Biochemist: How does a small helical binder grip a row of strands where greasy side chains sit beside amides and acids?

Structural biologist: It has to cover the nonpolar patch while giving the polar groups suitable partners. Our target is an elongation factor P-like protein from a Gammaproteobacteria bacterium. Every structure and outcome here is a prediction, with no measured affinity behind it.

Biochemist: The target sequence is: MKANELKKGMIFDQDNKNILIKKIFVQSPSSRTGSTLYKITGSDISSGQKFERRYKGDEVITPVDVSRRSVQLLFHDNDSYTFMDSENYDQFTLAADTLEDEAIFLYDGLEGLSALINEDKLLAIELPTTMSFEISECAPGMKAASSSARTKPATLTTGLVVQVPEYLTPGETIKINTETREFVSRA

The starting minibinder, our first reference, is: GFLERLDKLVFARAAEAEKRMTQTEKAIEAAGGGDKELIALRDFYSEEFEIYLEPLKAVRKAMQ

Predicted structure:
């Protein structure tokens, strides 16, 4: 397959690393003799390290064939997270240090997760795009501020701190984008 | 509904049993692998998980 065929959510092999694609930026050439570049941003699945590389559109890419399975977080401890397939009840385990960025969103029993599996090996977990959390702490709401574009920090019950509109108050449930960690809407 | 509440209850019981089994596995390893009481406890939790897994499957089939 070629680099110009890559899409977000695909996994490919680069230098014996499995790269999960998170963003693709297409850069038009700045000169008549230049070529279109595809800036691939993602992460190395095994280490969690950020990956970024520019490709010419015709560069050969080695895709990793994955199936996506609906899974639920069964339980976790300090060492690992154990997931169960929602249809066949097979269990899969990932080391906790590979999920440090996701950990603040993960709780036992969480549904809506996708497991990316290659040949019966769990490669990665995808969180739901949005998740709902309750505000535990923030400054008092400005009820009279009808057109405020200003934001304030709010601490969620998970410990995550996000910028929220000034009118929100503690105890309200909000939706968070799990990729950007940003406020989306009231729940 | 009733089935969603039953699903959550049975899932939590299965998850707790499997968590206890995993904790016991770690304790067996830490003790050198020969502790008969820990092995029996691990087997108990493994069996308890299977006992809850069957009704979980039934509830989820009914929800389809």
């Amino acid at each position: 397959m070629k680099a110009n065929e890559l899409k977000k959510g695909m996994i490919f092999d680069q230098d014996n690393k499995n790269i999960l694609i998170k963003k693709i930026f297409v850069q038009s050439p700045s000169s008549r003799t230049g070529s279109t570049l595809y800036k691939i941003t993602g992460s190395d699945i095994s280490s969690g390290q950020k990956f970024e590389r520019r490709y010419k559109g015709d560069e050969v890419i080695t895709p990793v064939d994955v199936s996506r399975r609906s899974v639920q977080l069964l339980f976790h401890d300090n060492d690992s997270y154990t997931f169960m397939d929602s249809e066949n009840y097979d269990q899969f385990t990932l080391a906790a240090d590979t999920l440090e960025d996701e950990a603040i969103f993960l709780y036992d029993g969480l549904e809506g997760l996708s497991a990316l599996i290659n040949e019966d090996k769990l490669l990665a977990i995808e969180l739901p795009t949005t998740m709902s959390f309750e505000i535990s702490e923030c400054a008092p709401g400005m009820k009279a501020a009808s057109s405020s574009a200003r934001t304030k920090p709010a601490t969620l019950t998970t410990g995550l701190v996000v910028q929220v509109p000034e009118y929100l108050t503690p105890g309200e449930t909000i939706k968070i984008n799990t990729e950007t960690r940003e406020f989306v809407s009231r729940a | 509904g009733f089935l969603e509440r039953l699903d959550k209850l049975v899932f939590a019981r299965a998850a707790e049993a499997e968590k206890r089994m995993t904790q016991t596995e770690k304790a067996i390893e830490a003790a050198g692998g020969g502790d008969k009481e820990l092995i029996a406890l691990r087997d108990f939790y493994s069996e308890e998980f299977e006992i809850y897994l069957e009704p979980l499957k039934a509830v989820r089939k009914a929800m389809q």

Where do they meet?

Structural biologist: On the binder's first helix, F11 lies against target Q72, L74, M84 and G109. Binder A15 meets L74, while E18, K19 and T22 gather around target F75, and K26 pairs with target D77 and D79. On the second helix, L53 and K57 rest on target Y89, and R60 hydrogen-bonds to target Q72.

Biochemist: Rate the binder mutations F11L, F49S and K57R: do they help, hurt or do nothing?

Structural biologist: They hurt badly in the prediction, leaving no reliable placement. Leucine may not cover the patch as F11 does, but the variant also removes F49's light touch on target L74, M84 and Q91 and alters a neighbor of Y89.

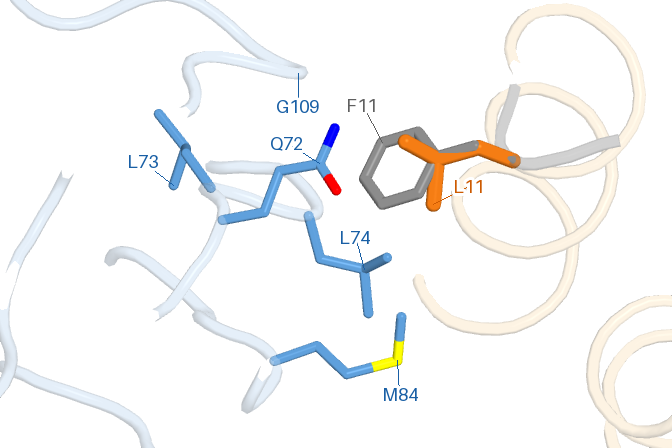
F11L laid onto the reference pose near target Q72, L74 and M84, with the old side chain gray, the new orange and target residues blue. Throughout, dashed lines are the polar contacts of just the one model drawn; some don't hold up in repeat predictions, and the text doesn't count them.

Biochemist: Tell me whether A15V, E18R and K19A affect binding.

Structural biologist: They seem to: predicted binding weakens. R18 keeps the hydrogen bond to target Q91 but leaves F75, A19 only grazes that ring, and V15 hardly reaches L74. Uncovering F75 may be the cost.

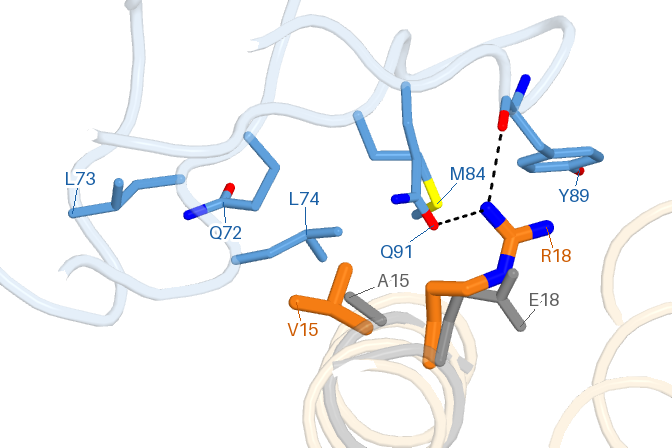
E18R and A15V near target L74 and Q91, with the old binder laid onto the new pose.

Biochemist: Would you expect K19Y with K57Q to help?

Structural biologist: No, they should hinder engagement severely, and the binder's position becomes uncertain. The original lysines lie against target F75 and Y89. Their long, flexible chains may suit aromatic faces, though I can't separate the mutations.

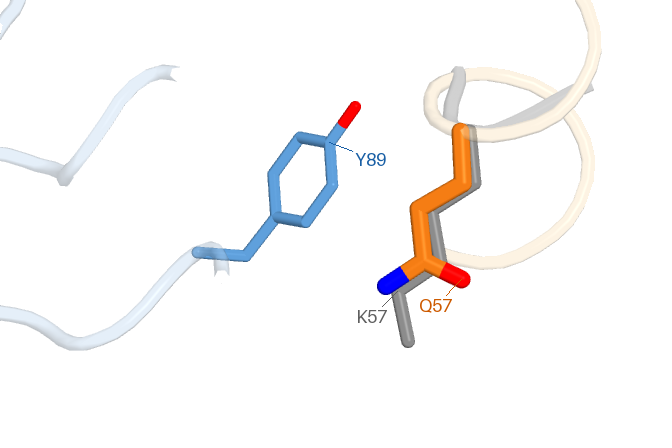
K57Q laid onto the reference pose beside target Y89.

Biochemist: How do you rate F11M, A15L and F49Q?

Structural biologist: As very harmful in the model, with no trustworthy complex. All three original residues touch target L74, so losing the rings while enlarging position 15 could spoil the fit around it.

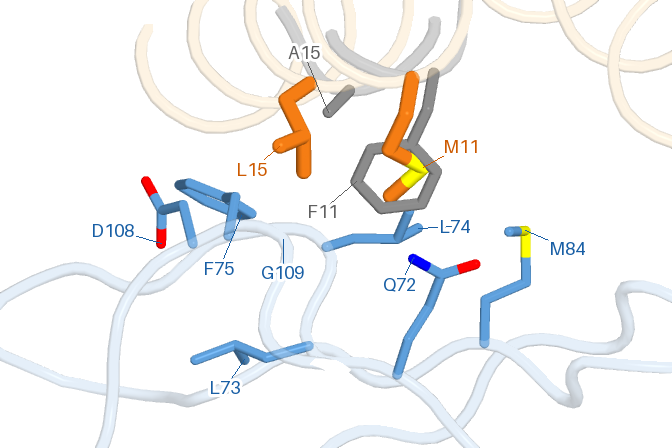
F11M and A15L near target L74, F75 and M84.

Biochemist: Do A15G and K26R affect binding?

Structural biologist: Apparently so: predicted binding improves, and this becomes the reference. G15 only brushes target L74 and F75, while binder F11 now reaches L73 too. R26 keeps the salt bridges to D77 and D79 and adds a hydrogen bond to target S80. Glycine may let the helix settle closer, but either mutation could be responsible.

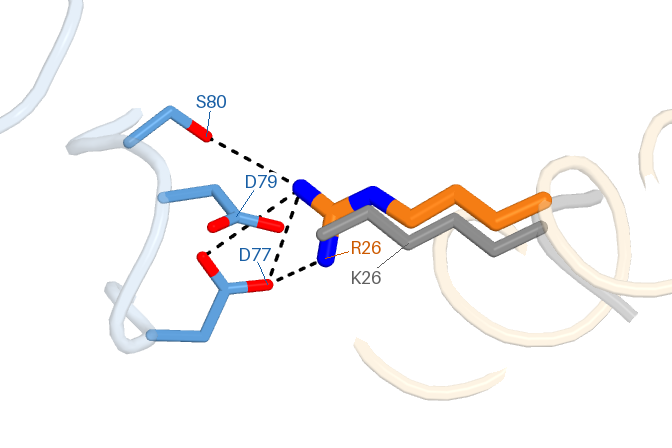
K26R with target D77, D79 and S80.

Biochemist: Would you expect G15M, L53H and L56F to help?

Structural biologist: No, predicted binding falls sharply, without a dependable pose. Methionine may crowd the space beside target L74, and both replaced leucines lie against Y89, where rigid rings might fit poorly.

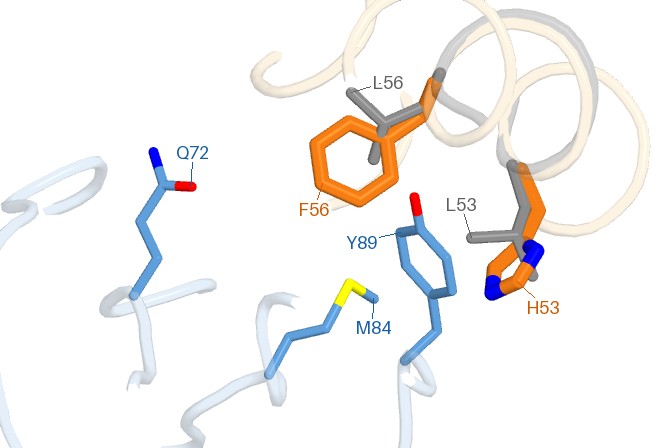
L53H and L56F laid onto the reference pose near target M84 and Y89.

Biochemist: Rate F11Y with R60K.

Structural biologist: They hurt greatly in the prediction, which finds no convincing placement. Tyrosine adds a hydroxyl to a ring already surrounded by target residues, and shorter lysine may miss R60's hydrogen bond to Q72. Either could matter.

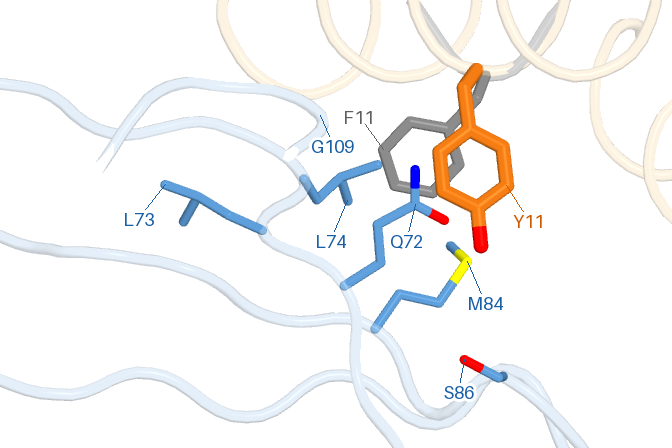
F11Y laid onto the reference pose near target Q72, L74 and M84.

Biochemist: Tell me whether E18V, F49L and R60N change binding.

Structural biologist: They seem to: modelled binding is much weaker. V18 still touches target L74, F75 and Q91 but cannot hydrogen-bond through its side chain. L49 only skims Q91, and N60 bonds to Y89 instead of Q72. Binder F11 also trades L73 and G109 for Y89, suggesting that it has slipped.

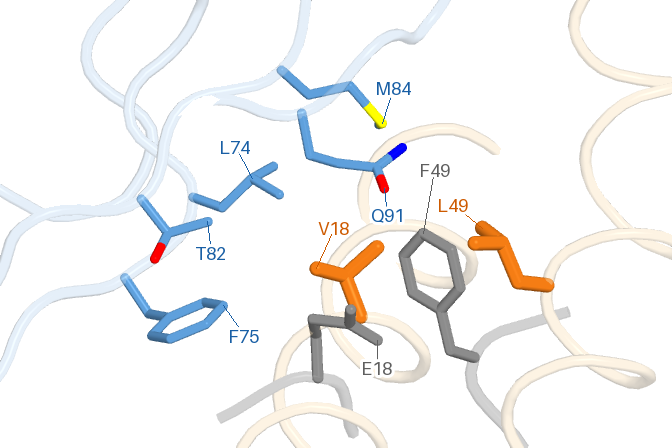
E18V and F49L near target L74, F75 and Q91.

Biochemist: Should F11I and K57I help the binder engage?

Structural biologist: No, they should hinder it greatly, and the model cannot place it with confidence. Branched isoleucine is a poor mimic of either the flat ring over target L74 and M84 or the flexible lysine along Y89, which may explain it.

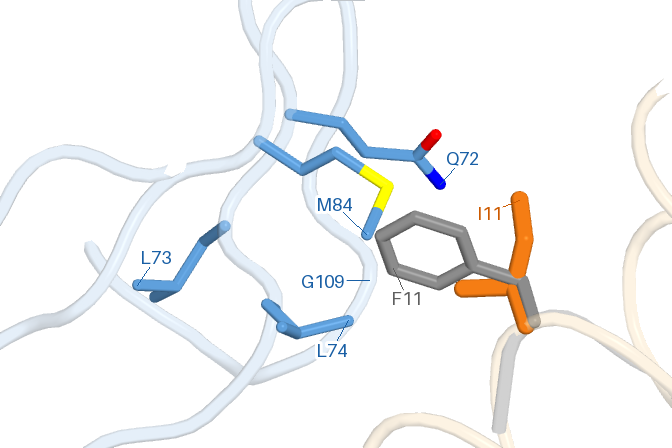
F11I laid onto the reference pose near target L73, L74 and M84.

Biochemist: What is your rating for E18R, R26K and P55L?

Structural biologist: They help in the prediction, giving a new reference. R18 lies along target L74 and F75 and keeps the Q91 hydrogen bond, while binder F49 closes onto L74. K26 retains the salt bridges without the S80 bond. L55 makes no lasting target contact, but replacing proline may steady the second helix. E18R also appeared in a weaker variant, so I can't credit it alone.

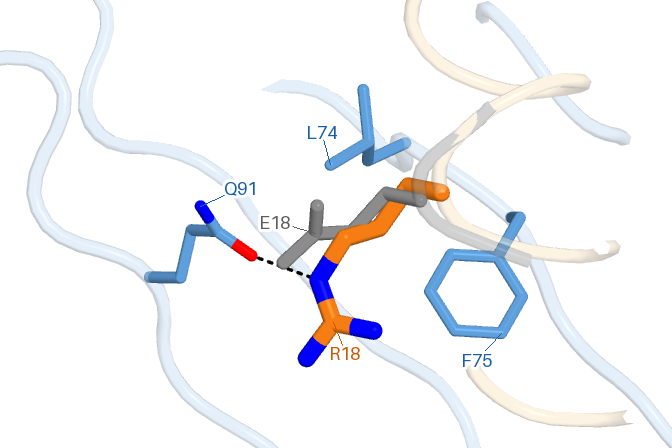
E18R with target L74, F75 and Q91.

Biochemist: Do F11L, K19I and R60Q affect binding?

Structural biologist: They appear to: predicted binding drops steeply, and no pose is credible. The variant disturbs F11's patch, K19's contact with target F75, and R60's contacts with Q72 and Y89 all at once.

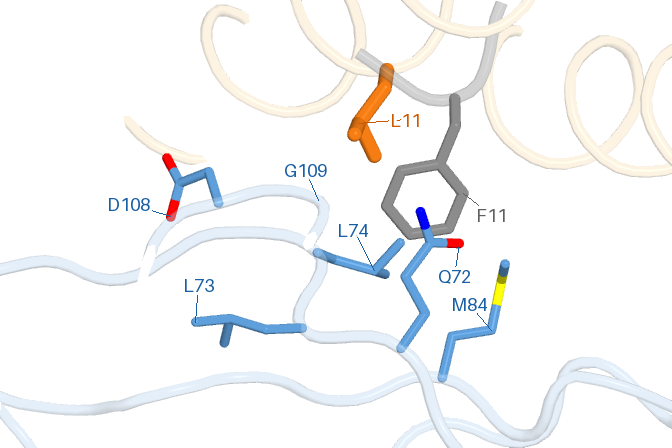
F11L near target Q72, L74 and M84.

Biochemist: Would you expect R18K and L53P to help?

Structural biologist: No, they should hinder engagement. K18 stays on target L74 and F75 but loses the Q91 hydrogen bond. P53 keeps Y89, loses M84 and may distort its helix. New contacts from binder F49 and L56 apparently don't compensate.

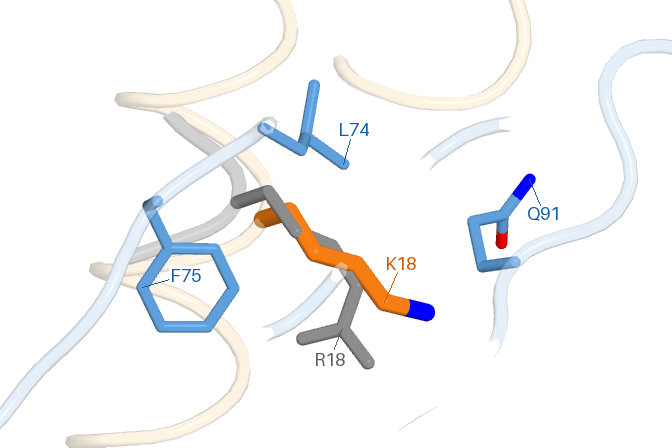
R18K with target L74, F75 and Q91.

Biochemist: Rate F11H with R18K.

Structural biologist: The prediction says they hurt. H11 keeps target Q72 and L74 but gives up L73, M84 and G109. K18 does bond to Q91 this time, so I suspect the smaller, more polar ring, though this variant doesn't isolate it.

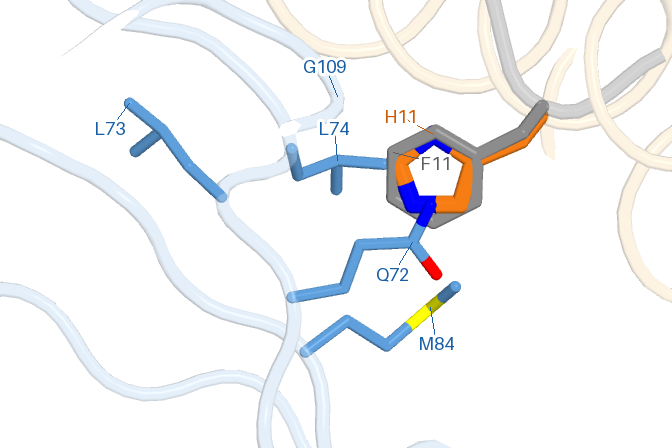
F11H near target Q72, L74 and M84.

Biochemist: Tell me whether K26L, F49H and R60S affect binding.

Structural biologist: They seem to: computed binding weakens. L26 cannot pair with target D77 and D79, S60 loses Q72, and H49 exchanges contact with L74 for a hydrogen bond to Q91. Binder T22 and L53 also leave F75 and Y89 respectively, suggesting a broadly looser grip.

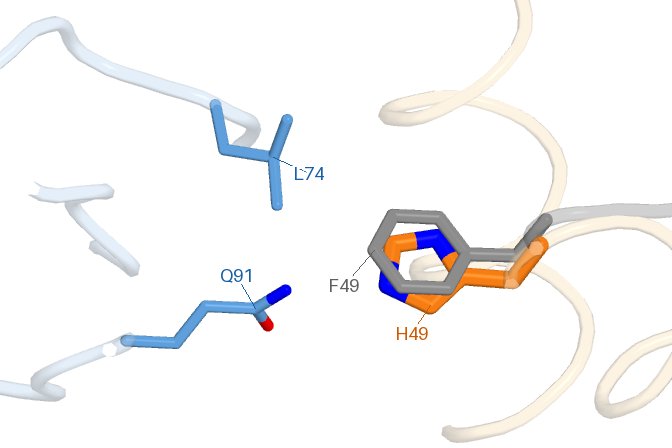
F49H with target L74 and Q91.

Biochemist: Would you expect M21E, S46A and F49Y to help?

Structural biologist: No, predicted engagement is about the same, so the reference stays. Positions 21 and 46 make no persistent target contact before or after. Y49 moves from target L74 to M84 and hydrogen-bonds to Q91, while binder L53 loses M84 and L56 gains Y89. The exchanges may simply balance.

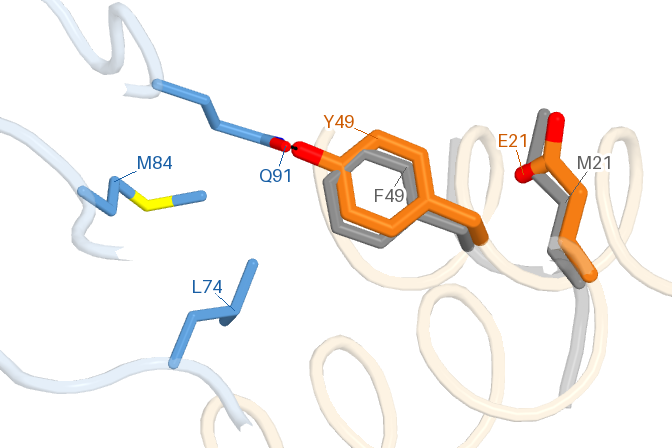
F49Y and M21E, with target L74, M84 and Q91.

Biochemist: How do you rate G15A, D35S and I39K?

Structural biologist: They hurt heavily in the model, and the binder sits differently. A15 grazes target M84 and Y89, where glycine brushed L74 and F75. Loop position 35 and second-helix position 39 have no stable target contact either way. The starting design accommodates A15, so the contacts don't explain this; the other mutations might disturb the binder's own fold.

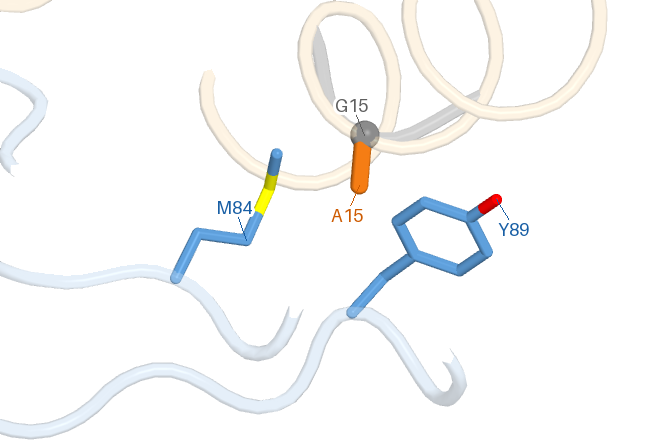
G15A near target M84 and Y89, with the old binder laid onto the new pose.

Biochemist: Which design comes out best overall?

Structural biologist: The one carrying A15G, E18R and P55L, with lysine restored at 26. It is predicted to bind far better than the start, with a confidently modelled interface.

Its sequence is: GFLERLDKLVFARAGEARKRMTQTEKAIEAAGGGDKELIALRDFYSEEFEIYLELLKAVRKAMQ

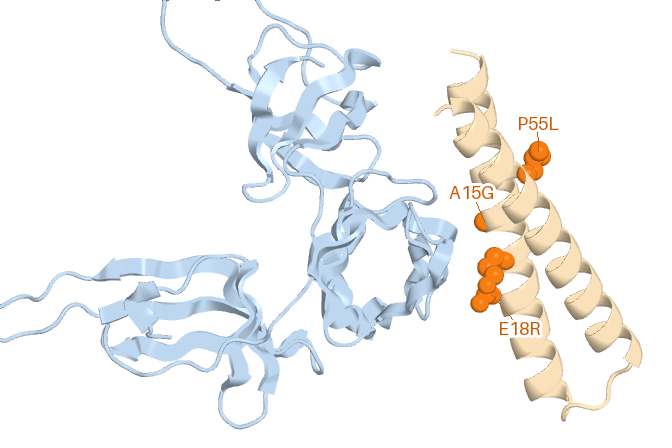
The final complex, target pale blue and binder pale orange, with side chains that differ from the start as orange spheres.

Biochemist: So what does this target want from a binder?

Structural biologist: The predictions favor phenylalanine at binder position 11, spread across target Q72, L73, L74, M84 and G109, with tiny glycine a turn away at 15. They favor a long hydrogen-bonding side chain at 18 for Q91, K19 and T22 against F75, and lysine or arginine at 26 for D77 and D79.

On the second helix, they favor phenylalanine or tyrosine at 49, L53 and K57 against target Y89, and R60 reaching Q72. Leucine rather than proline at 55 accompanies an improvement, possibly through the fold.

The models suggest avoiding replacements for F11 or R60, bulk at 15, loss of charge at 26 and proline at 53. Because every variant combines mutations, these preferences remain inferences about individual positions.